# Replacements in a minibinder against a phage YopX domain protein

The starting design was an 81-residue minibinder, modelled with its beta strands against a YopX protein domain-containing protein from unclassified Caudoviricetes.

Target sequence: MIFKDINNQEIKDGDIVKITDCKWNDYDVYEIKYRNDDFWVMAHGEIVDLLLNFSNKNRYDIEVLND

Starting binder: GSVLLRVRLRDERGNTVSVWARLPRDLEEVAEEAKYFLLSRATKDVLEGEVTIVDGNTRLTITVTKEDGKIRIRASARRLA

Structure prediction before any mutation:
């Protein structure tokens, strides 16, 4: 399964992404890890969720950070 | 063990707070405390609260909502492995 950010950039293993949550008016910066055929998001040294669970584009904006 | 948690709260004015913390404690102990914390805040000034707790294998989420003075609390869990 291929995931893309708000700029239509493919999200890959090792990417750093900013995910904005419009429900809570906050954001977090995650590292993307591909493992066991799934993409996971990592924060603060831990895998904290599946990337798939951020697929609701009415709630989440995902931006790959290139620098 | 240790856990990573995130606390999110929304008050009656619509203001939100989000905080990450790492605690040198186990999942079950922190989850019980998070439940009481969320219930306590809901009796005071919070309309919605969420505590997410991660211990490397489990993501536990505890939420509280208050509508018309009635407080509802829920918990759900997912595996991370």
């Amino acid at each position: 399964m291929i995931f893309k950010d708000i700029n239509n950039q493919e999200i890959k293993d090792g990417d750093i992404v900013k995910i904005t949550d419009c429900k809570w008016n906050d954001y977090d910066v995650y590292e993307i890890k591909y493992r066991n055929d799934d993409f996971w998001v990592m924060a603060h040294g831990e895998i904290v969720d599946l990337l798939l669970n951020f697929s609701n584009k009415n709630r989440y904006d995902i931006e790959v950070l290139n620098d | 063990g240790s856990v990573l948690l995130r606390v999110r709260l929304r008050d009656e004015r619509g203001n939100t707070v989000s905080v990450w913390a790492r605690l040198p404690r186990d999942l079950e102990e922190v989850a019980e405390e998070a439940k009481y914390f969320l219930l306590s805040r809901a009796t005071k000034d919070v309309l919605e609260g969420e505590v997410t707790i991660v211990d490397g294998n489990t993501r536990l989420t505890i939420t509280v909502t208050k509508e018309d003075g009635k407080i509802r609390i829920r918990a759900s869990a997912r595996r991370l492995a």

Binder arginines formed salt bridges across an acidic surface: R6 with target D28, R8 with D21 and D26, R22 with E46, and both R59 and R78 with D49. Binder R8, R10 and E48 gathered around target W24, while binder W20 rested on target D28, A43 and H44.

All structures and outcomes were computed, not measured, with each effect judged by comparing predicted interfaces. Every variant was built from the parent sequence, meaning the best design up to that point.

## 1. R8I, R10E and W20R

The prediction for R8I, R10E and W20R together was strongly affinity-reducing. The model could not place this variant reliably. Binder R8 had bridged target D21 and D26, R10 had hydrogen-bonded to the K23 backbone, and W20 to D28. Removing two positive charges near an acidic patch may have hurt, but no replacement could be singled out.

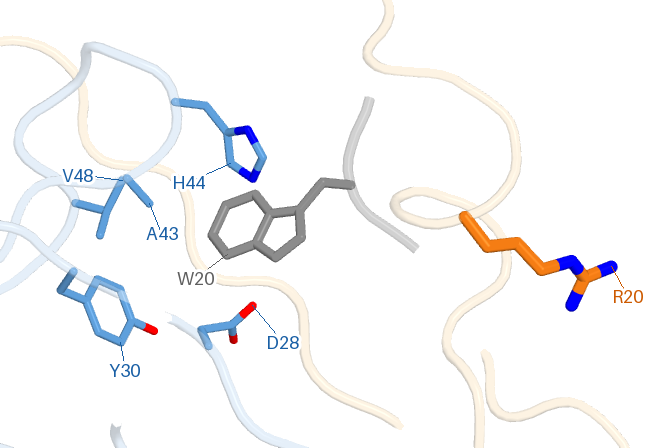
W20R overlaid on the parent pose near target D28, A43 and H44, with the old side chain gray, the new one orange and target residues blue. Only one of the repeated predictions is pictured each time, with dashes for its possible hydrogen bonds; the text follows the consensus of the predictions, so the two can differ.

## 2. R8Y, T16S and E50K

The R8Y, T16S and E50K variant was predicted to be sharply affinity-lowering, and its position on the target was uncertain. Tyrosine could not supply the charge that binder R8 offered target D21 and D26. Binder T16 had hydrogen-bonded to the target W24 backbone and E50 had only grazed W24, but the three effects were inseparable.

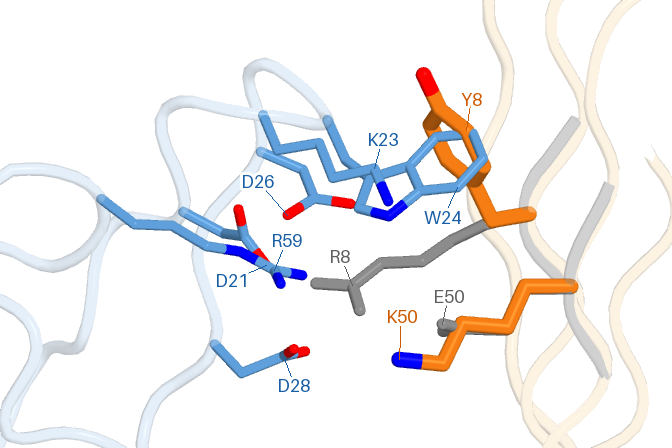
R8Y and E50K overlaid on the parent pose near target D21, W24 and D26.

## 3. R78W

For binding to the target, R78W was predicted to be highly detrimental. The binder's arginine had formed a salt bridge with target D49, whereas tryptophan lay against D49 and L50. Aromatic packing was apparently a poor substitute for pairing with the carboxylate.

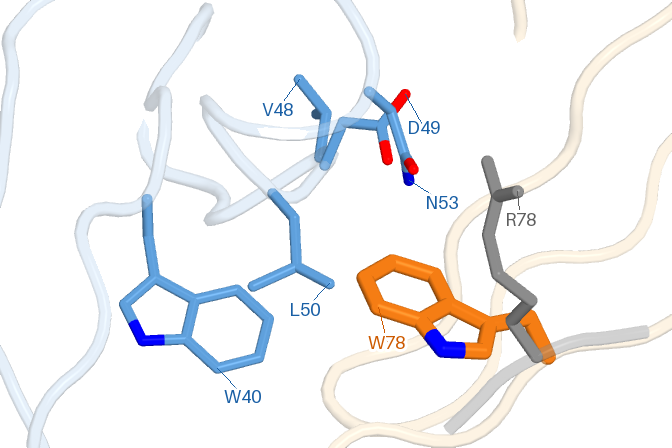
R78W beside target D49 and L50.

## 4. R8Y, G56L and L80R

The computed effect of R8Y, G56L and L80R on binding was strongly negative, and no dependable pose emerged. Besides removing the charge of binder R8, the variant added bulk at G56, close to target E46. It also put a charge where binder L80 had nestled against target W40 and V48. Any of these could have contributed.

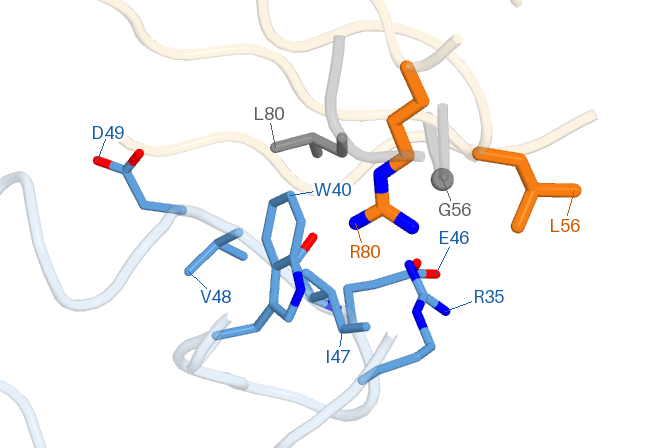
L80R and G56L overlaid on the parent pose near target W40, E46 and V48.

## 5. R13D and W20F

Relative to the parent sequence, R13D with W20F made the predicted interaction weaker. Binder position 13 had no lasting target contact in either form. F20 packed against target D28, Y30 and A43 but lost tryptophan's H44 contact and, lacking a ring NH, the hydrogen bond to D28. Binder V54 and L80 also left target V48. The smaller ring was a plausible cause, though R13D also made the binder more negative.

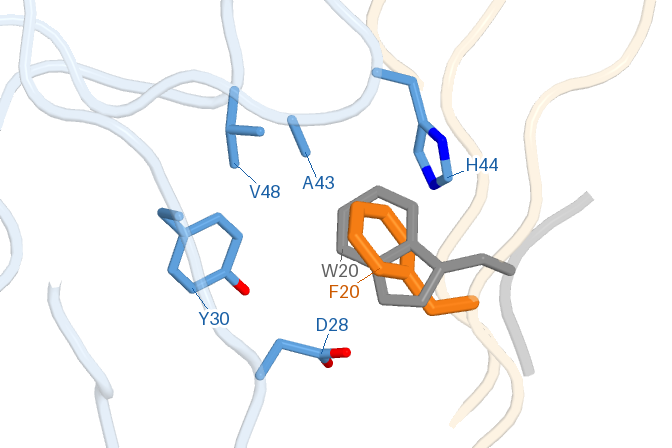
W20F among target D28, Y30, A43 and H44.

## 6. E48L

Next to the parent sequence, the E48L variant was predicted to bind about equally well, and it was not kept. Leucine still lay against target W24 but gave up the salt bridge to K23. Binder T16 and S18 also lost their hydrogen bonds to target W24 and D26, so these polar contacts seemed dispensable here.

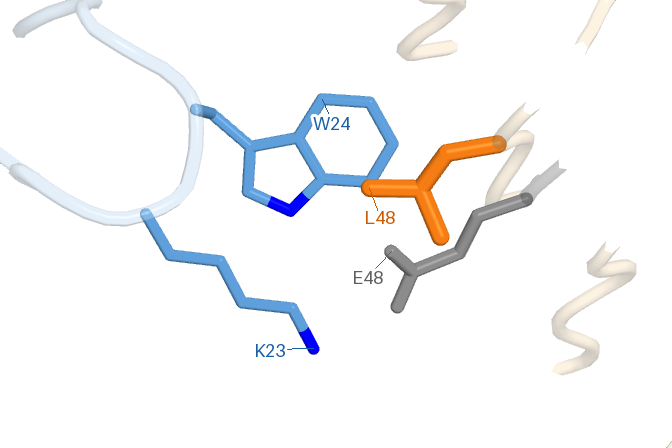
E48L beside target K23 and W24.

## 7. R8H

R8H was predicted to be severely affinity-reducing. With only this replacement, the model no longer settled on a pose. Histidine is shorter than arginine and mostly neutral, so it probably could not hold target D21 and D26. This suggested that losing binder R8 could have been enough to undo variants 1, 2 and 4.

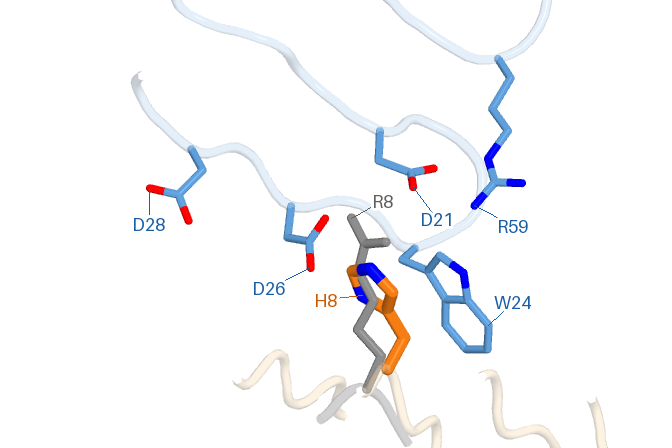
R8H with target D21, W24 and D26.

## 8. I53L

Variant I53L came out as affinity-enhancing in the prediction and became the parent sequence. Neither side chain had a steady contact with the target, but binder G56 gained a backbone hydrogen bond to target E46. Leucine may have adjusted how its strand sat, an indirect effect at most.

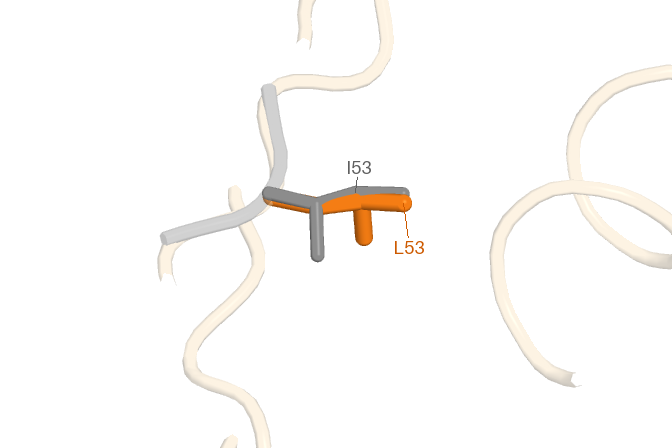
I53L, with no target residue close enough to be drawn.

## 9. T16D and G56R

For predicted binding, T16D with G56R was very detrimental. Binder D16 lost threonine's hydrogen bond to the target W24 backbone, and R56 only brushed target E46, without glycine's backbone hydrogen bond. Binder S18 left target D26 and W20 stopped packing against D28, although R6 reached target Y30 and W20 reached V48. An extra carboxylate near an acidic surface and the loss of a flexible glycine were both possible causes.

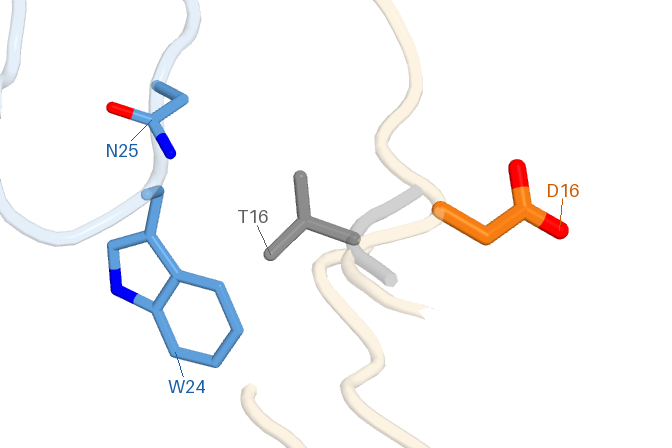
T16D near target W24 and N25.

## 10. E48Q and R78T

The modelled effect of E48Q with R78T on binding was negative. Binder Q48 stayed against target W24 without the K23 salt bridge, and T78 lost contact with target D49. Since E48L had given up the K23 bridge at no clear cost, R78T was the likelier cause, in line with R78W.

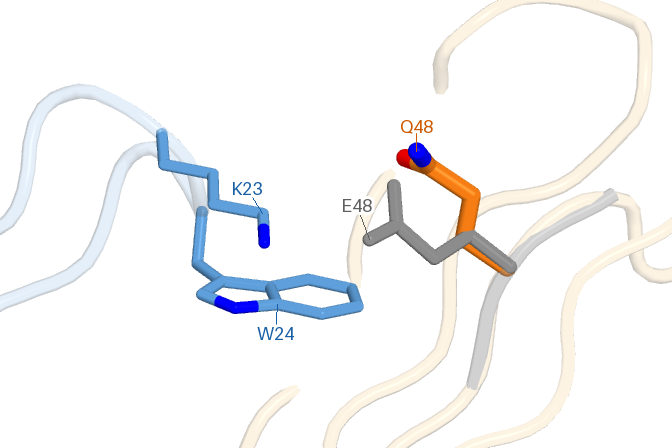
E48Q beside target K23 and W24.

## 11. R8K

Relative to the parent sequence, R8K weakened the predicted interaction. Lysine kept the salt bridges to target D21 and D26 and the packing against W24. Binder R6 gained a bridge to D26, while T16 lost its hydrogen bond to W24 and S18 its packing on D26. Positive charge seemed to preserve the pose, but arginine's broad, flat guanidinium probably suited the site better.

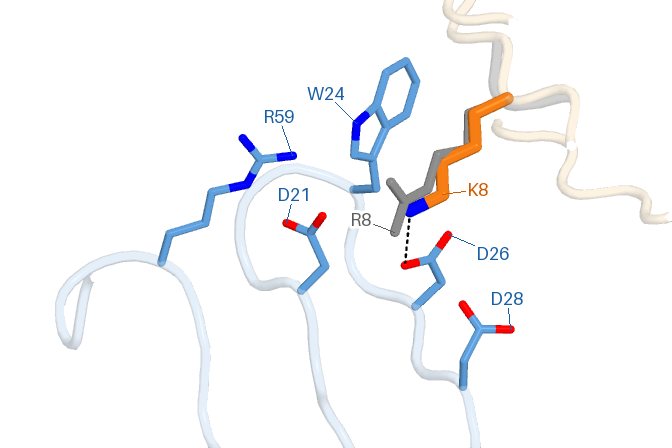
R8K among target D21, W24 and D26.

## 12. R6M, E50Q and A81E

The R6M, E50Q and A81E variant was expected to bind far worse than the parent sequence, and its placement was unreliable. Methionine could not replace the salt bridge from binder R6 to target D28. Binder E50 had rested on target W24 and A81 had skimmed W40, so the lost charge was only one candidate.

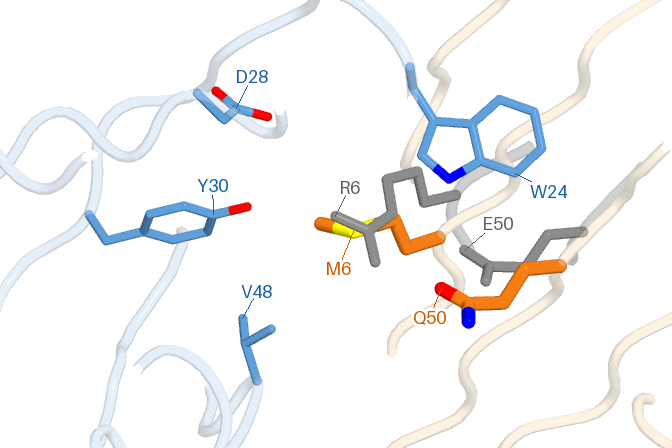
R6M and E50Q near target W24, D28 and Y30.

## 13. R6K and T16H

The prediction for R6K with T16H was affinity-enhancing, and both were carried forward. Binder K6 bridged target D26 as well as D28 and packed against D28. H16 made no stable target contact, but binder N15 took over the hydrogen bond to the W24 backbone and packed on that residue, while V17 settled against D26. Binder S18 left D26, and W20 lost its hydrogen bond to D28. The rearrangement apparently paid off, though neither replacement was tested alone.

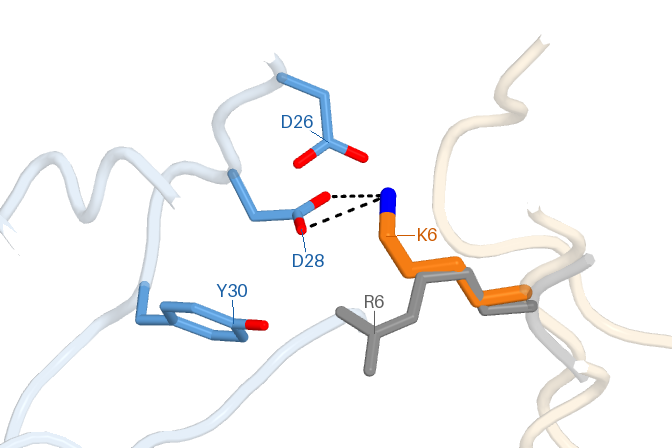
R6K with target D26, D28 and Y30.

## 14. R22L, E48N and G49S

Variant R22L, E48N and G49S was computed to be strongly affinity-lowering, with no trustworthy pose. Binder R22 had bridged target E46 and hydrogen-bonded to the H44 backbone, which a leucine side chain cannot do. That made R22L a suspect, although binder positions 48 and 49, both near target W24, changed too.

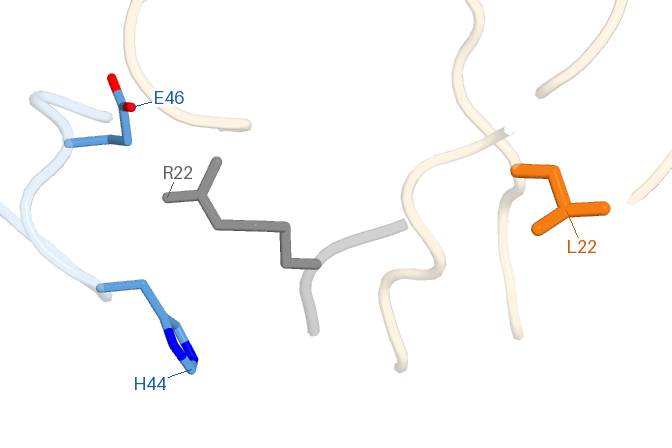
R22L overlaid on the parent pose beside target H44 and E46.

## 15. D55Q, K70V and A81I

For binding to the target, D55Q, K70V and A81I together were predicted to be beneficial, and this became the parent sequence. Binder positions 55 and 70 had no steady target contact before or after. I81 lightly touched target R35 and W40, and binder L80 gained a backbone hydrogen bond to R35, one also seen in the starting design. The tail may have been better seated, but these small changes did not fully explain the gain.

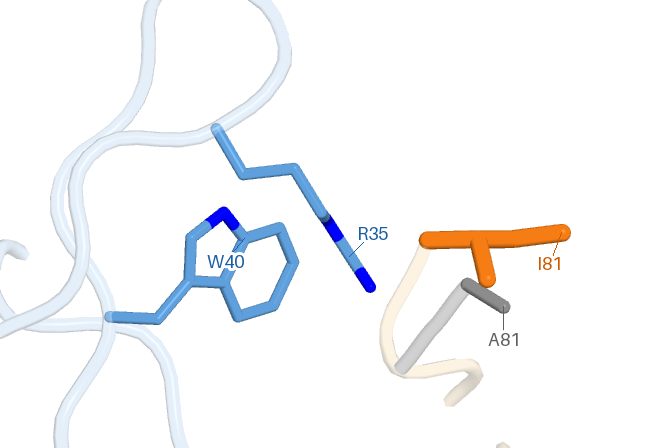
A81I near target R35 and W40.

## 16. R10L and E50Y

The predicted effect of R10L with E50Y on binding was strongly negative. Both new side chains packed against target W24, but binder N15 lost its hydrogen bond and packing there, and K6 stopped packing on target D28. Binder S18 and W20 regained hydrogen bonds to target D26 and D28. The new side chains may have displaced N15, though the contacts left the size of the drop unexplained.

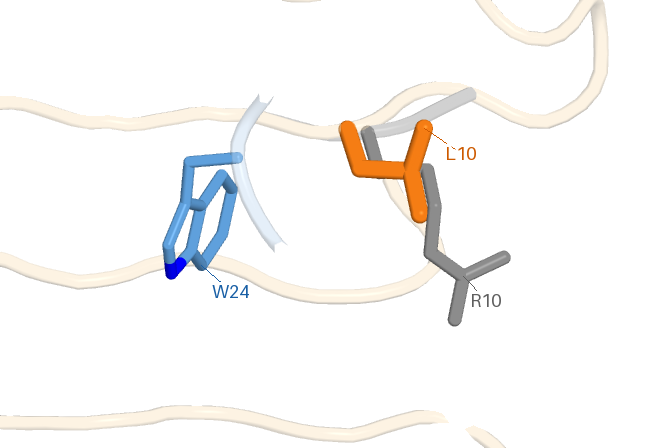
R10L beside target W24.

## The resulting design

The best design was variant 15, carrying R6K, T16H, I53L, D55Q, K70V and A81I. It had a confidently modelled interface and was predicted to bind far better than the start.

Final binder: GSVLLKVRLRDERGNHVSVWARLPRDLEEVAEEAKYFLLSRATKDVLEGEVTLVQGNTRLTITVTKEDGVIRIRASARRLI

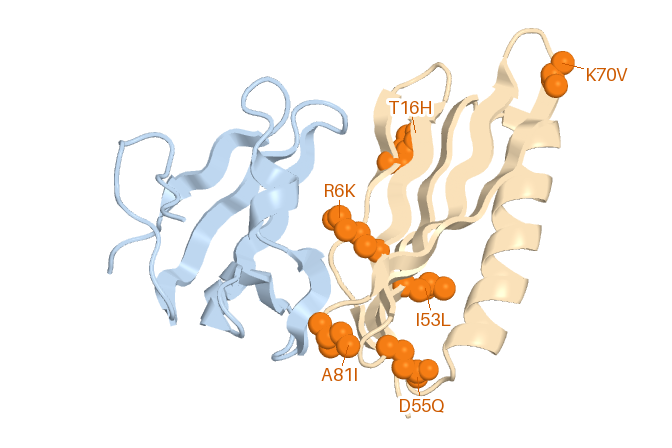
The final complex, with the target pale blue, the binder pale orange and side chains that differ from the start as orange spheres.

## What the predictions favor

The predictions favored positive side chains facing the target's carboxylates. The clearest cases were binder R8 at target D21 and D26, where even lysine fell short, and R78 at D49. Lysine at position 6, introduced with H16, served target D26 and D28. Binder R22 at target E46 and R59 at D49 completed the pattern, though neither was changed alone.

Nonpolar packing filled in around these charges. Binder W20 lay against target Y30, A43 and V48, L4 against H44, V54 against V48, and L80 against W40, I47 and V48. Binder R8, R10, N15, V17 and E48 surrounded target W24, with position 48 also tolerating leucine.

The predictions argued most clearly against neutral side chains at binder positions 8 and 78. Combined replacements also suggested avoiding a smaller ring at 20, bulk at G56, and the pairing of leucine at 10 with tyrosine at 50.